# Side-chain replacements in a nanobody against a DUF4864 protein

The target is a DUF4864 domain-containing protein from Rhodobacterales. Its site is a β-sheet face bearing both hydrophobic and polar side chains, together with a proline-rich C-terminal tail.

Target sequence: MIRHYVITLILVLGVGLAGTPRAALAQSAPEIDNRVEATIAAQLEAFRAQDIPRAWSYASPLIQNLFGDQDQFARMVEQGYPMVWHPLTYRFGTARMTQTGVFQQVEVIDRDGQSHLLIYEMVEIAGDWRINGVHYMPQPPASV

Starting nanobody sequence: EVQLVESGGGLVQAGGSLRLSCVASGITDLSDNNAWYRQPPGNERDWVATILGGYPFYADSVKGRFTVSRDNAKNTLYLQMNSLEPEDTATYYCWDYYRGIWGQGTLVTVSS

Structure prediction before any mutation:
């Protein structure tokens, strides 16, 4: 669009007219913050070590308010997410930037060697990433 | 009573495309966490794709070929399957996580 070039850069003729703003935006798409995986790994390592205060520290304010204290949080994880409570190993998959943070796929291998597919809901609070939820992808049902 | 109903399966030649649909029958809308699974003949049901809050996730075997999407106005989950291979032959099932229900399945047969 010739008009867009003239309007944008008429005062600075020495600067080559950039492509349309759409082209520039497409080339500078946001990247996923590497600290997202580091935060998830730190919480999984805290659970592996049974360091409940540390695992709790990575939970978001929403999760902390939901459970009220570290002991209730720990009981929920132990009962509802045993693969997270005692992980053997884990691997990161696809991450998606969302309007509120990041969804990060994680495969967790439990101590029986079973694979579990999880999606971590991550939010950035005051410059720190926090775990705001874990969405369990169901195991395949037995054949009928 | 809520049921999930899959449709759009059929016979297609390798390299072809199909679009599967899944709709909740009754008054209840699909939740925001839905998935497609498939069961090849004589095998276990395998995960194919998940859409969570509008964000898609895929099994490695289907990345770049399949697209999961949802039309909230139609209360319908879709699976667009392109570049189909004989290994994609399976019964495809829709899953709604929060309701904990499966559909009845739709058969896809990919001929070589």
């Amino acid at each position: 669009m010739i008009r867009h070039y003239v309007i944008t850069l008429i005062l600075v003729l020495g600067v080559g007219l950039a492509g349309t703003p759409r082209a520039a935006l497409a080339q500078s798409a946001p990247e996923i913050d590497n600290r997202v995986e580091a935060t998830i790994a730190a919480q999984l390592e805290a659970f592996r070590a049974q360091d409940i205060p540390r695992a709790w520290s990575y939970a978001s304010p929403l999760i902390q308010n939901l459970f009220g204290d570290q002991d209730q949080f720990a009981r929920m994880v132990e009962q509802g997410y045993p693969m997270v409570w005692h992980p053997l190993t884990y691997r990161f998959g696809t991450a998606r930037m969302t309007q509120t943070g990041v969804f990060q796929q994680v495969e967790v291998i439990d101590r029986d060697g079973q694979s579990h597919l999880l999606i971590y809901e991550m939010v950035e609070i005051a410059g720190d990433w926090r775990i705001n939820g874990v969405h369990y992808m169901p195991q395949p049902p037995a054949s009928v | 009573e809520v049921q999930l109903v899959e449709s759009g399966g059929g016979l297609v030649q390798a390299g072809g495309s199909l679009r599967l649909s899944c709709v909740a029958s009754g008054i209840t809308d699909l939740s925001d966490n839905n998935a497609w699974y498939r069961q090849p003949p004589g095998n276990e049901r395998d995960w194919v794709a998940t859409i969570l809050g509008g964000y898609p996730f895929y099994a490695d075997s289907v990345k770049g070929r399949f697209t999961v999407s949802r039309d909230n106005a139609k209360n319908t989950l879709y699976l667009q399957m392109n570049s189909l291979e004989p290994e994609d032959t399976a019964t495809y099932y829709c899953w709604d996580y929060y309701r904990g229900i499966w559909g009845q399945g739709t058969l896809v047969t990919v001929s070589s």

All structures and binding outcomes here are computed predictions of the interface, with no experimental support. Numbering runs sequentially along each chain rather than following an antibody scheme, and residues belong to the binder unless marked as the target's.

In the starting model, CDR2 covers the sheet, with L52, Y55 and F57 gathered around target F103. Framework residues Y37, R45 and W102, along with W95 of CDR3, meet the tail. Each candidate is built on the best design so far, the incumbent, and compared with it.

## Candidate 1

The CDR2 replacements P56Y and F57V are predicted to diminish binding sharply. In the incumbent, F57 lies against target T94, R96, F103, Q105 and I119, while the backbone of P56 hydrogen-bonds to target R96. The candidate has no reliable pose, perhaps because valine cannot span that patch, though losing the rigid proline may also matter.

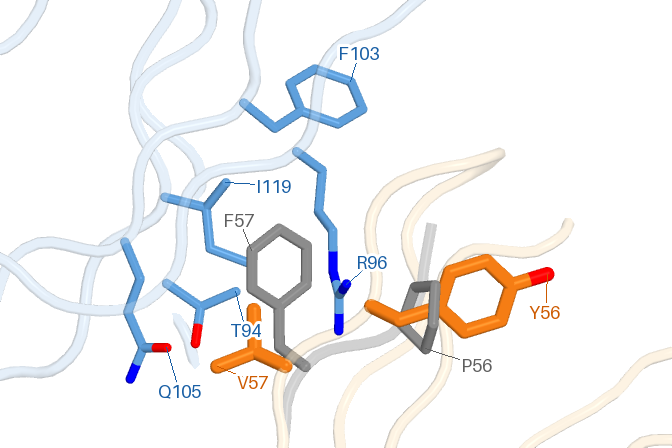
F57V and P56Y overlaid on the incumbent's pose, with old side chains gray, new ones orange, and target T94, R96, F103, Q105 and I119 blue. Here and below, any dashes link polar atoms that lie close in one sampled model; the text counts only contacts that most of the models share.

## Candidate 2

Combining N33H, T50I, L52M and F57L greatly diminishes predicted binding. The binder can no longer be placed with confidence. T50 originally touches target M137, and L52 meets target F103, I119 and H135, so reshaping both along with F57 may spoil the fit despite preserving hydrophobicity.

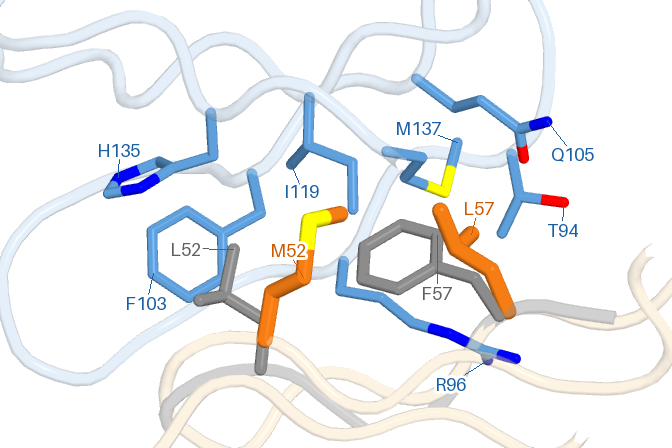
F57L and L52M overlaid on the incumbent's pose, near target R96, F103, I119 and H135.

## Candidate 3

With L52I and Y98K, binding is expected to diminish steeply. No dependable pose emerges. The original contacts do not explain this, since isoleucine resembles leucine and Y98, in CDR3, has no stable target partner.

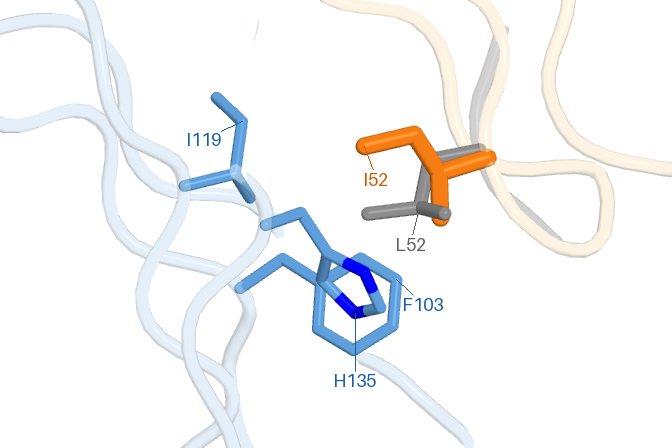
L52I beside target F103, I119 and H135.

## Candidate 4

Together, L52A, Y55S, P56M and Y58R strongly diminish modelled binding. Y55 normally rests on target R96, T98 and F103 and hydrogen-bonds to the backbone of target Q99. Shrinking both it and L52 would uncover much of target F103, which may be why the binder finds no settled position.

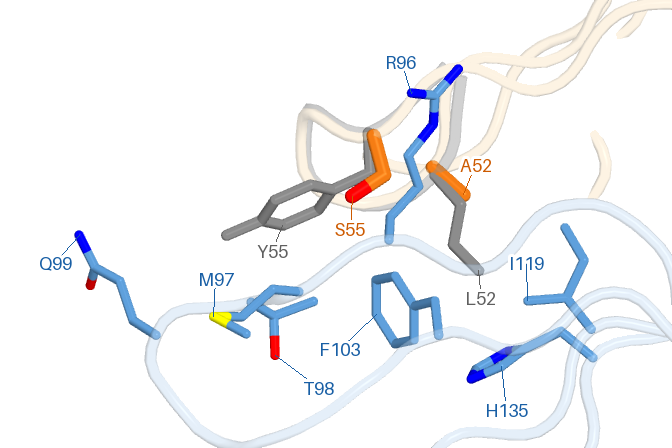
Y55S and L52A overlaid on the incumbent's pose, near target R96, T98, F103 and I119.

## Candidate 5

The pair F57M and W95F is predicted to diminish binding severely. Flexible methionine replaces a flat ring on the sheet, and a smaller ring replaces the tryptophan against target P138. Either loss of surface could account for the lack of a credible pose.

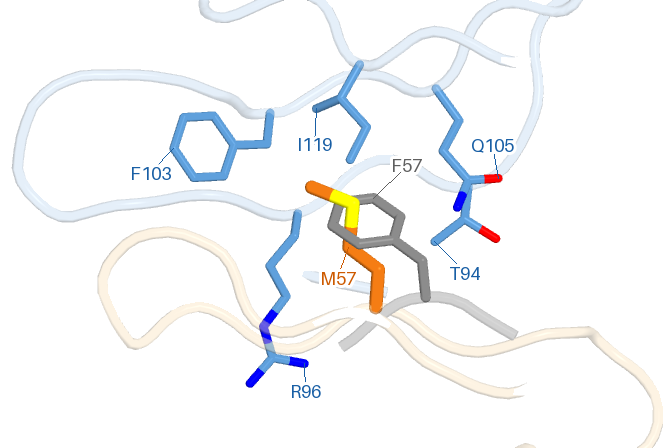
F57M with target T94, R96, F103, Q105 and I119.

## Candidate 6

Introducing P56Y, F57S, Y97H and Y98W greatly diminishes computed binding, leaving the pose unresolved. Small, polar serine is probably a poor substitute for the F57 ring, but the contact of Y97 with target Y136 may suffer as well.

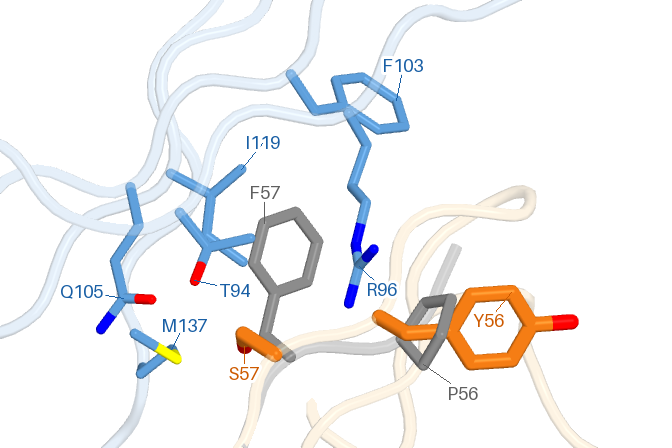
F57S and P56Y overlaid on the incumbent's pose, near target T94, R96, F103 and I119.

## Candidate 7

For L52F, Y55N, Y97I and Y98L, the prediction is sharply diminished binding with no trustworthy pose. Phenylalanine may crowd the space between target F103, I119 and H135, while positions 55 and 97 both give up rings that touched the target.

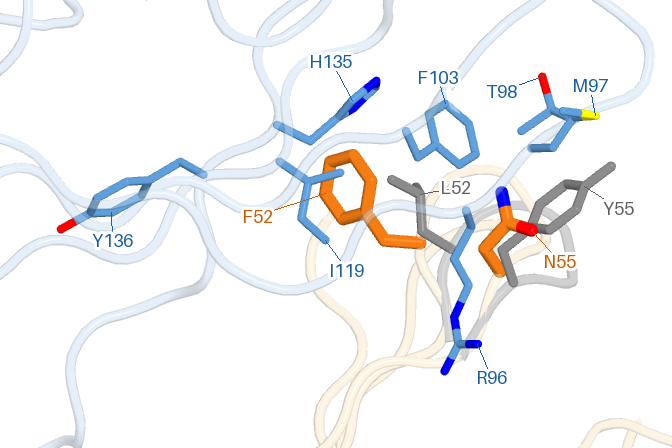
L52F and Y55N overlaid on the incumbent's pose, near target R96, F103, I119 and H135.

## Candidate 8

The set L52F, Y55F, P56A and Y98W is expected to diminish binding heavily. Placement is again uncertain. Position 55 stays aromatic, but its missing hydroxyl, extra bulk at 52 or a looser backbone at 56 could each contribute.

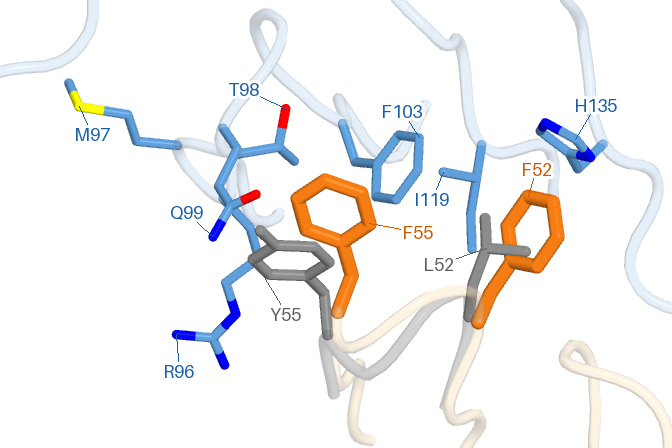
Y55F and L52F overlaid on the incumbent's pose, near target T98, Q99, F103 and I119.

## Candidate 9

Pairing L52I with G100E is predicted to boost binding, and both replacements are carried forward. I52 keeps leucine's partners, target F103, I119 and H135. Where glycine made no lasting contact, E100 lies against target H4 and hydrogen-bonds to it. N33 also gains a hydrogen bond to target H135. These polar contacts plausibly help, although the two replacements' effects cannot be separated.

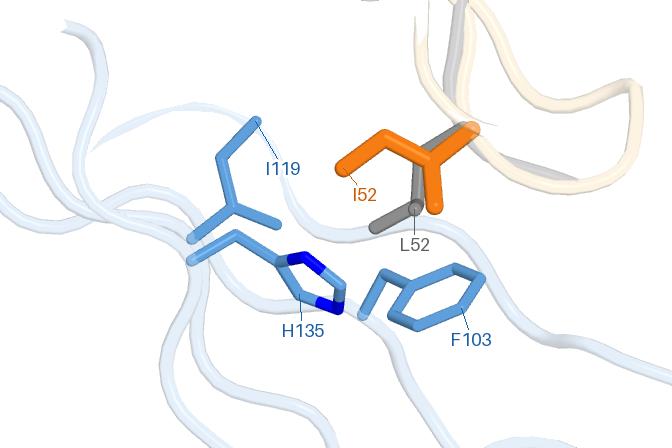
L52I with target F103, I119 and H135, the earlier binder overlaid on the candidate's pose.

## Candidate 10

Y55A and Y97V diminish predicted binding. A55 still reaches target R96 and F103 but not target T98, and V97 loses the contact that the incumbent's Y97 makes with target H4. The binder shifts and the N33 hydrogen bond disappears, suggesting that the tyrosines help steady this pose.

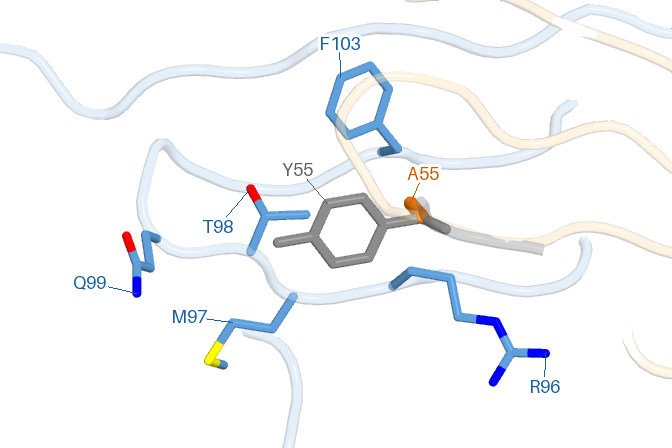
Y55A beside target R96, T98 and F103.

## Candidate 11

Applying the reversion I52L together with P56Q strongly diminishes modelled binding. Position 52 retains its partners, and Q56 preserves the bond to target R96, which is made through the backbone. The N33 bond to target H135 is lost, but the contacts otherwise offer little explanation for so large an effect.

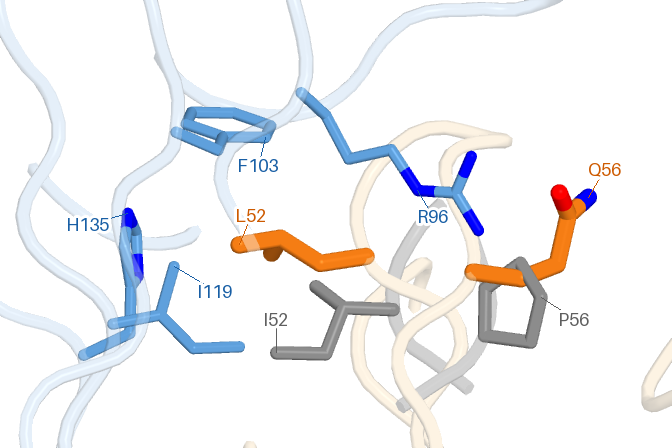
I52L and P56Q with target R96, F103, I119 and H135.

## Candidate 12

With Y55A, P56T, Y97V and Y98K, binding is predicted to diminish. T56 keeps the backbone bond, but the contacts of Y55, Y97 and Y98 with target T98, H4 and T8, respectively, vanish. The pose moves, parting N33 from its hydrogen bond and W95 from target P138, apparently without compensation.

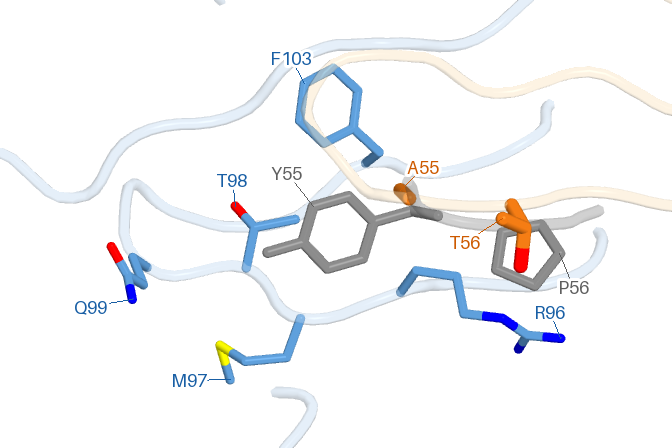
Y55A and P56T near target R96, T98 and F103.

## Candidate 13

Y97V and Y98K alone greatly diminish computed binding. CDR3 lets go of target H4 and T8, and in the shifted pose V97 only grazes target Y136 and M137. Candidate 12 includes both replacements yet suffers less, so their cost seems to depend on CDR2.

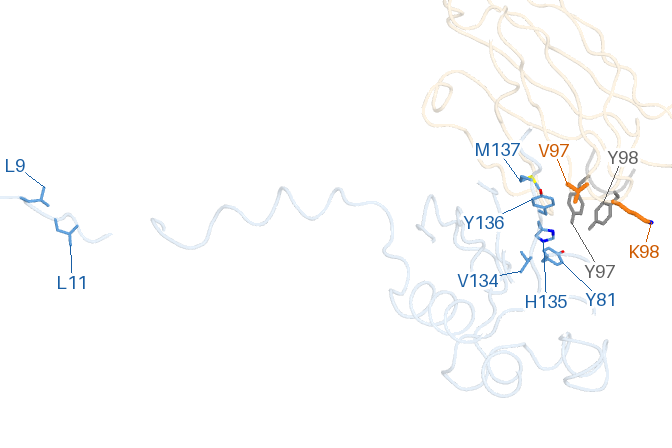
Y97V and Y98K near target L9, L11, Y136 and M137.

## Candidate 14

The combination G53R, Y55A, P56Q and Y97V is predicted to boost binding greatly, and all four pass into the incumbent. R53 forms a salt bridge with target E121, where glycine had no side chain to offer. A55 stays against target R96 and F103, Q56 keeps the backbone bond, and position 97 trades target H4 for target M137, a suitably hydrophobic partner for valine. Framework D46 gains a hydrogen bond to target Q139.

The other three replacements appeared earlier in losing candidates, which makes the salt bridge a likely contributor, but G53R is never tested alone.

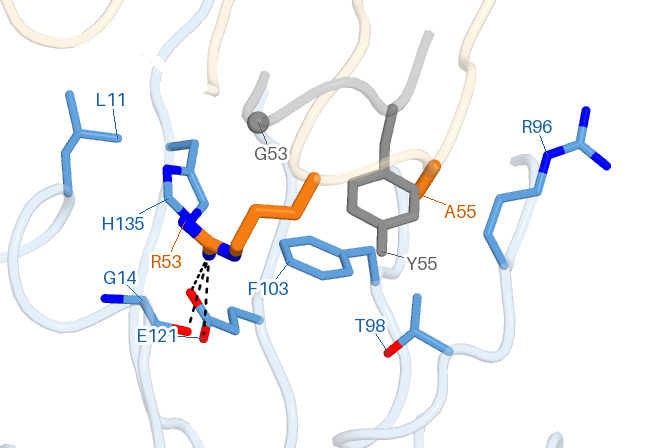
Y55A and G53R with target R96, F103, E121 and H135.

## Candidate 15

N33S, A55G, Y58W and Y98L sharply diminish expected binding, and no convincing pose remains. N33, Y58 and Y98 only brush the target in the incumbent. Glycine removes the methyl group facing target R96 and F103 and may loosen CDR2, though any of the four could be responsible.

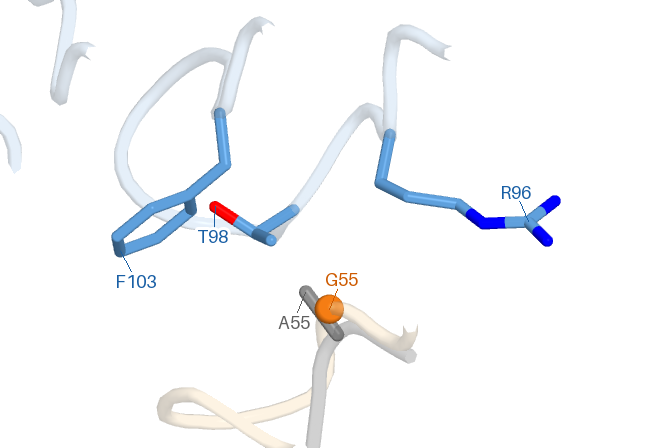
A55G overlaid on the incumbent's pose, near target R96, T98 and F103.

## Candidate 16

For T50L with E100H, predicted binding diminishes steeply. L50 touches target I119 and M137 as threonine did. H100 skims target H4, which E100 no longer holds in the incumbent. Meanwhile, E44 leaves target A142, and R45 and D46 lose their hydrogen bonds to target Q139. The larger leucine may disturb how the framework seats against the tail.

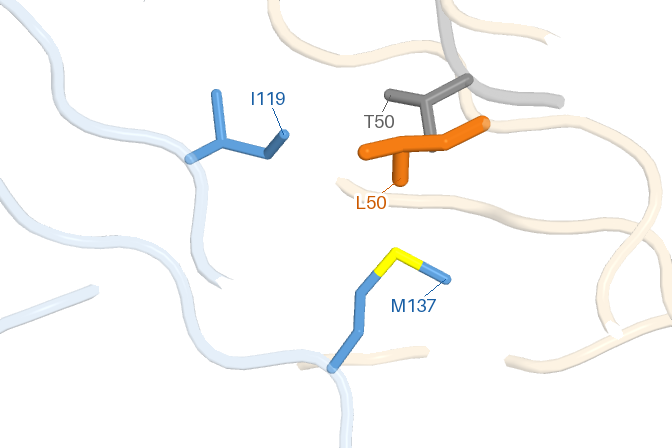
T50L beside target I119 and M137.

## Candidate 17

The replacements F57G and Y98G are predicted to diminish binding drastically, with no well-defined pose. Y98 makes only glancing contact with target H135, so removing the broadly engaged F57 ring is the likelier cause, perhaps compounded by more flexible loops.

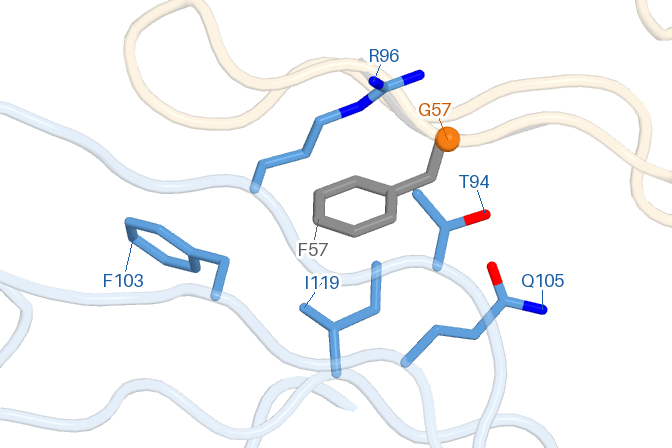
F57G overlaid on the incumbent's pose, near target T94, R96, F103, Q105 and I119.

## The final design and what the target wants

Candidate 14 is the best overall, carrying L52I, G53R, Y55A, P56Q, Y97V and G100E. Its interface is modelled with confidence, and its predicted binding far exceeds that of the starting design.

Final sequence: EVQLVESGGGLVQAGGSLRLSCVASGITDLSDNNAWYRQPPGNERDWVATIIRGAQFYADSVKGRFTVSRDNAKNTLYLQMNSLEPEDTATYYCWDVYREIWGQGTLVTVSS

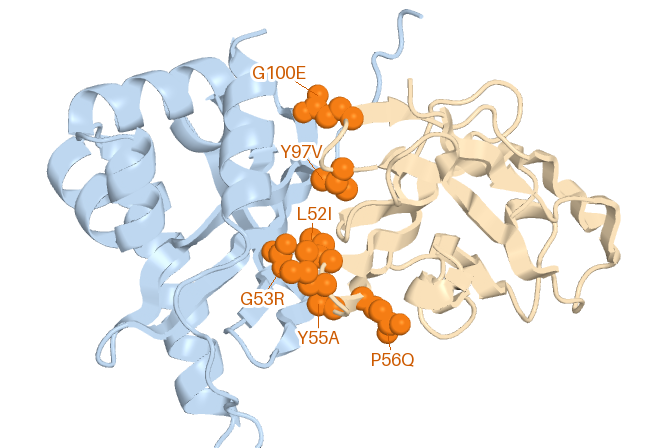
The final complex, with the target pale blue, the binder pale orange and side chains that differ from the start as orange spheres.

The predictions favor a closely fitted hydrophobic CDR2 over target F103 and I119, with phenylalanine at 57 and isoleucine at 52. Beside it, they favor arginine at 53 to pair with target E121. In that setting, alanine suffices at 55, glutamine at 56 maintains the backbone bond to target R96, and valine at 97 joins T50 and W47 on target M137. The preferred model also holds the target's tail through Y37, E44, R45, D46, W95 and W102.

The predictions disfavor every candidate that removes the ring at 57, enlarges position 50, or puts alanine, methionine or phenylalanine at 52. Those that replace Y98 also all lose, despite its sparse contacts. Because every candidate changes several residues, these preferences describe combinations more securely than single positions.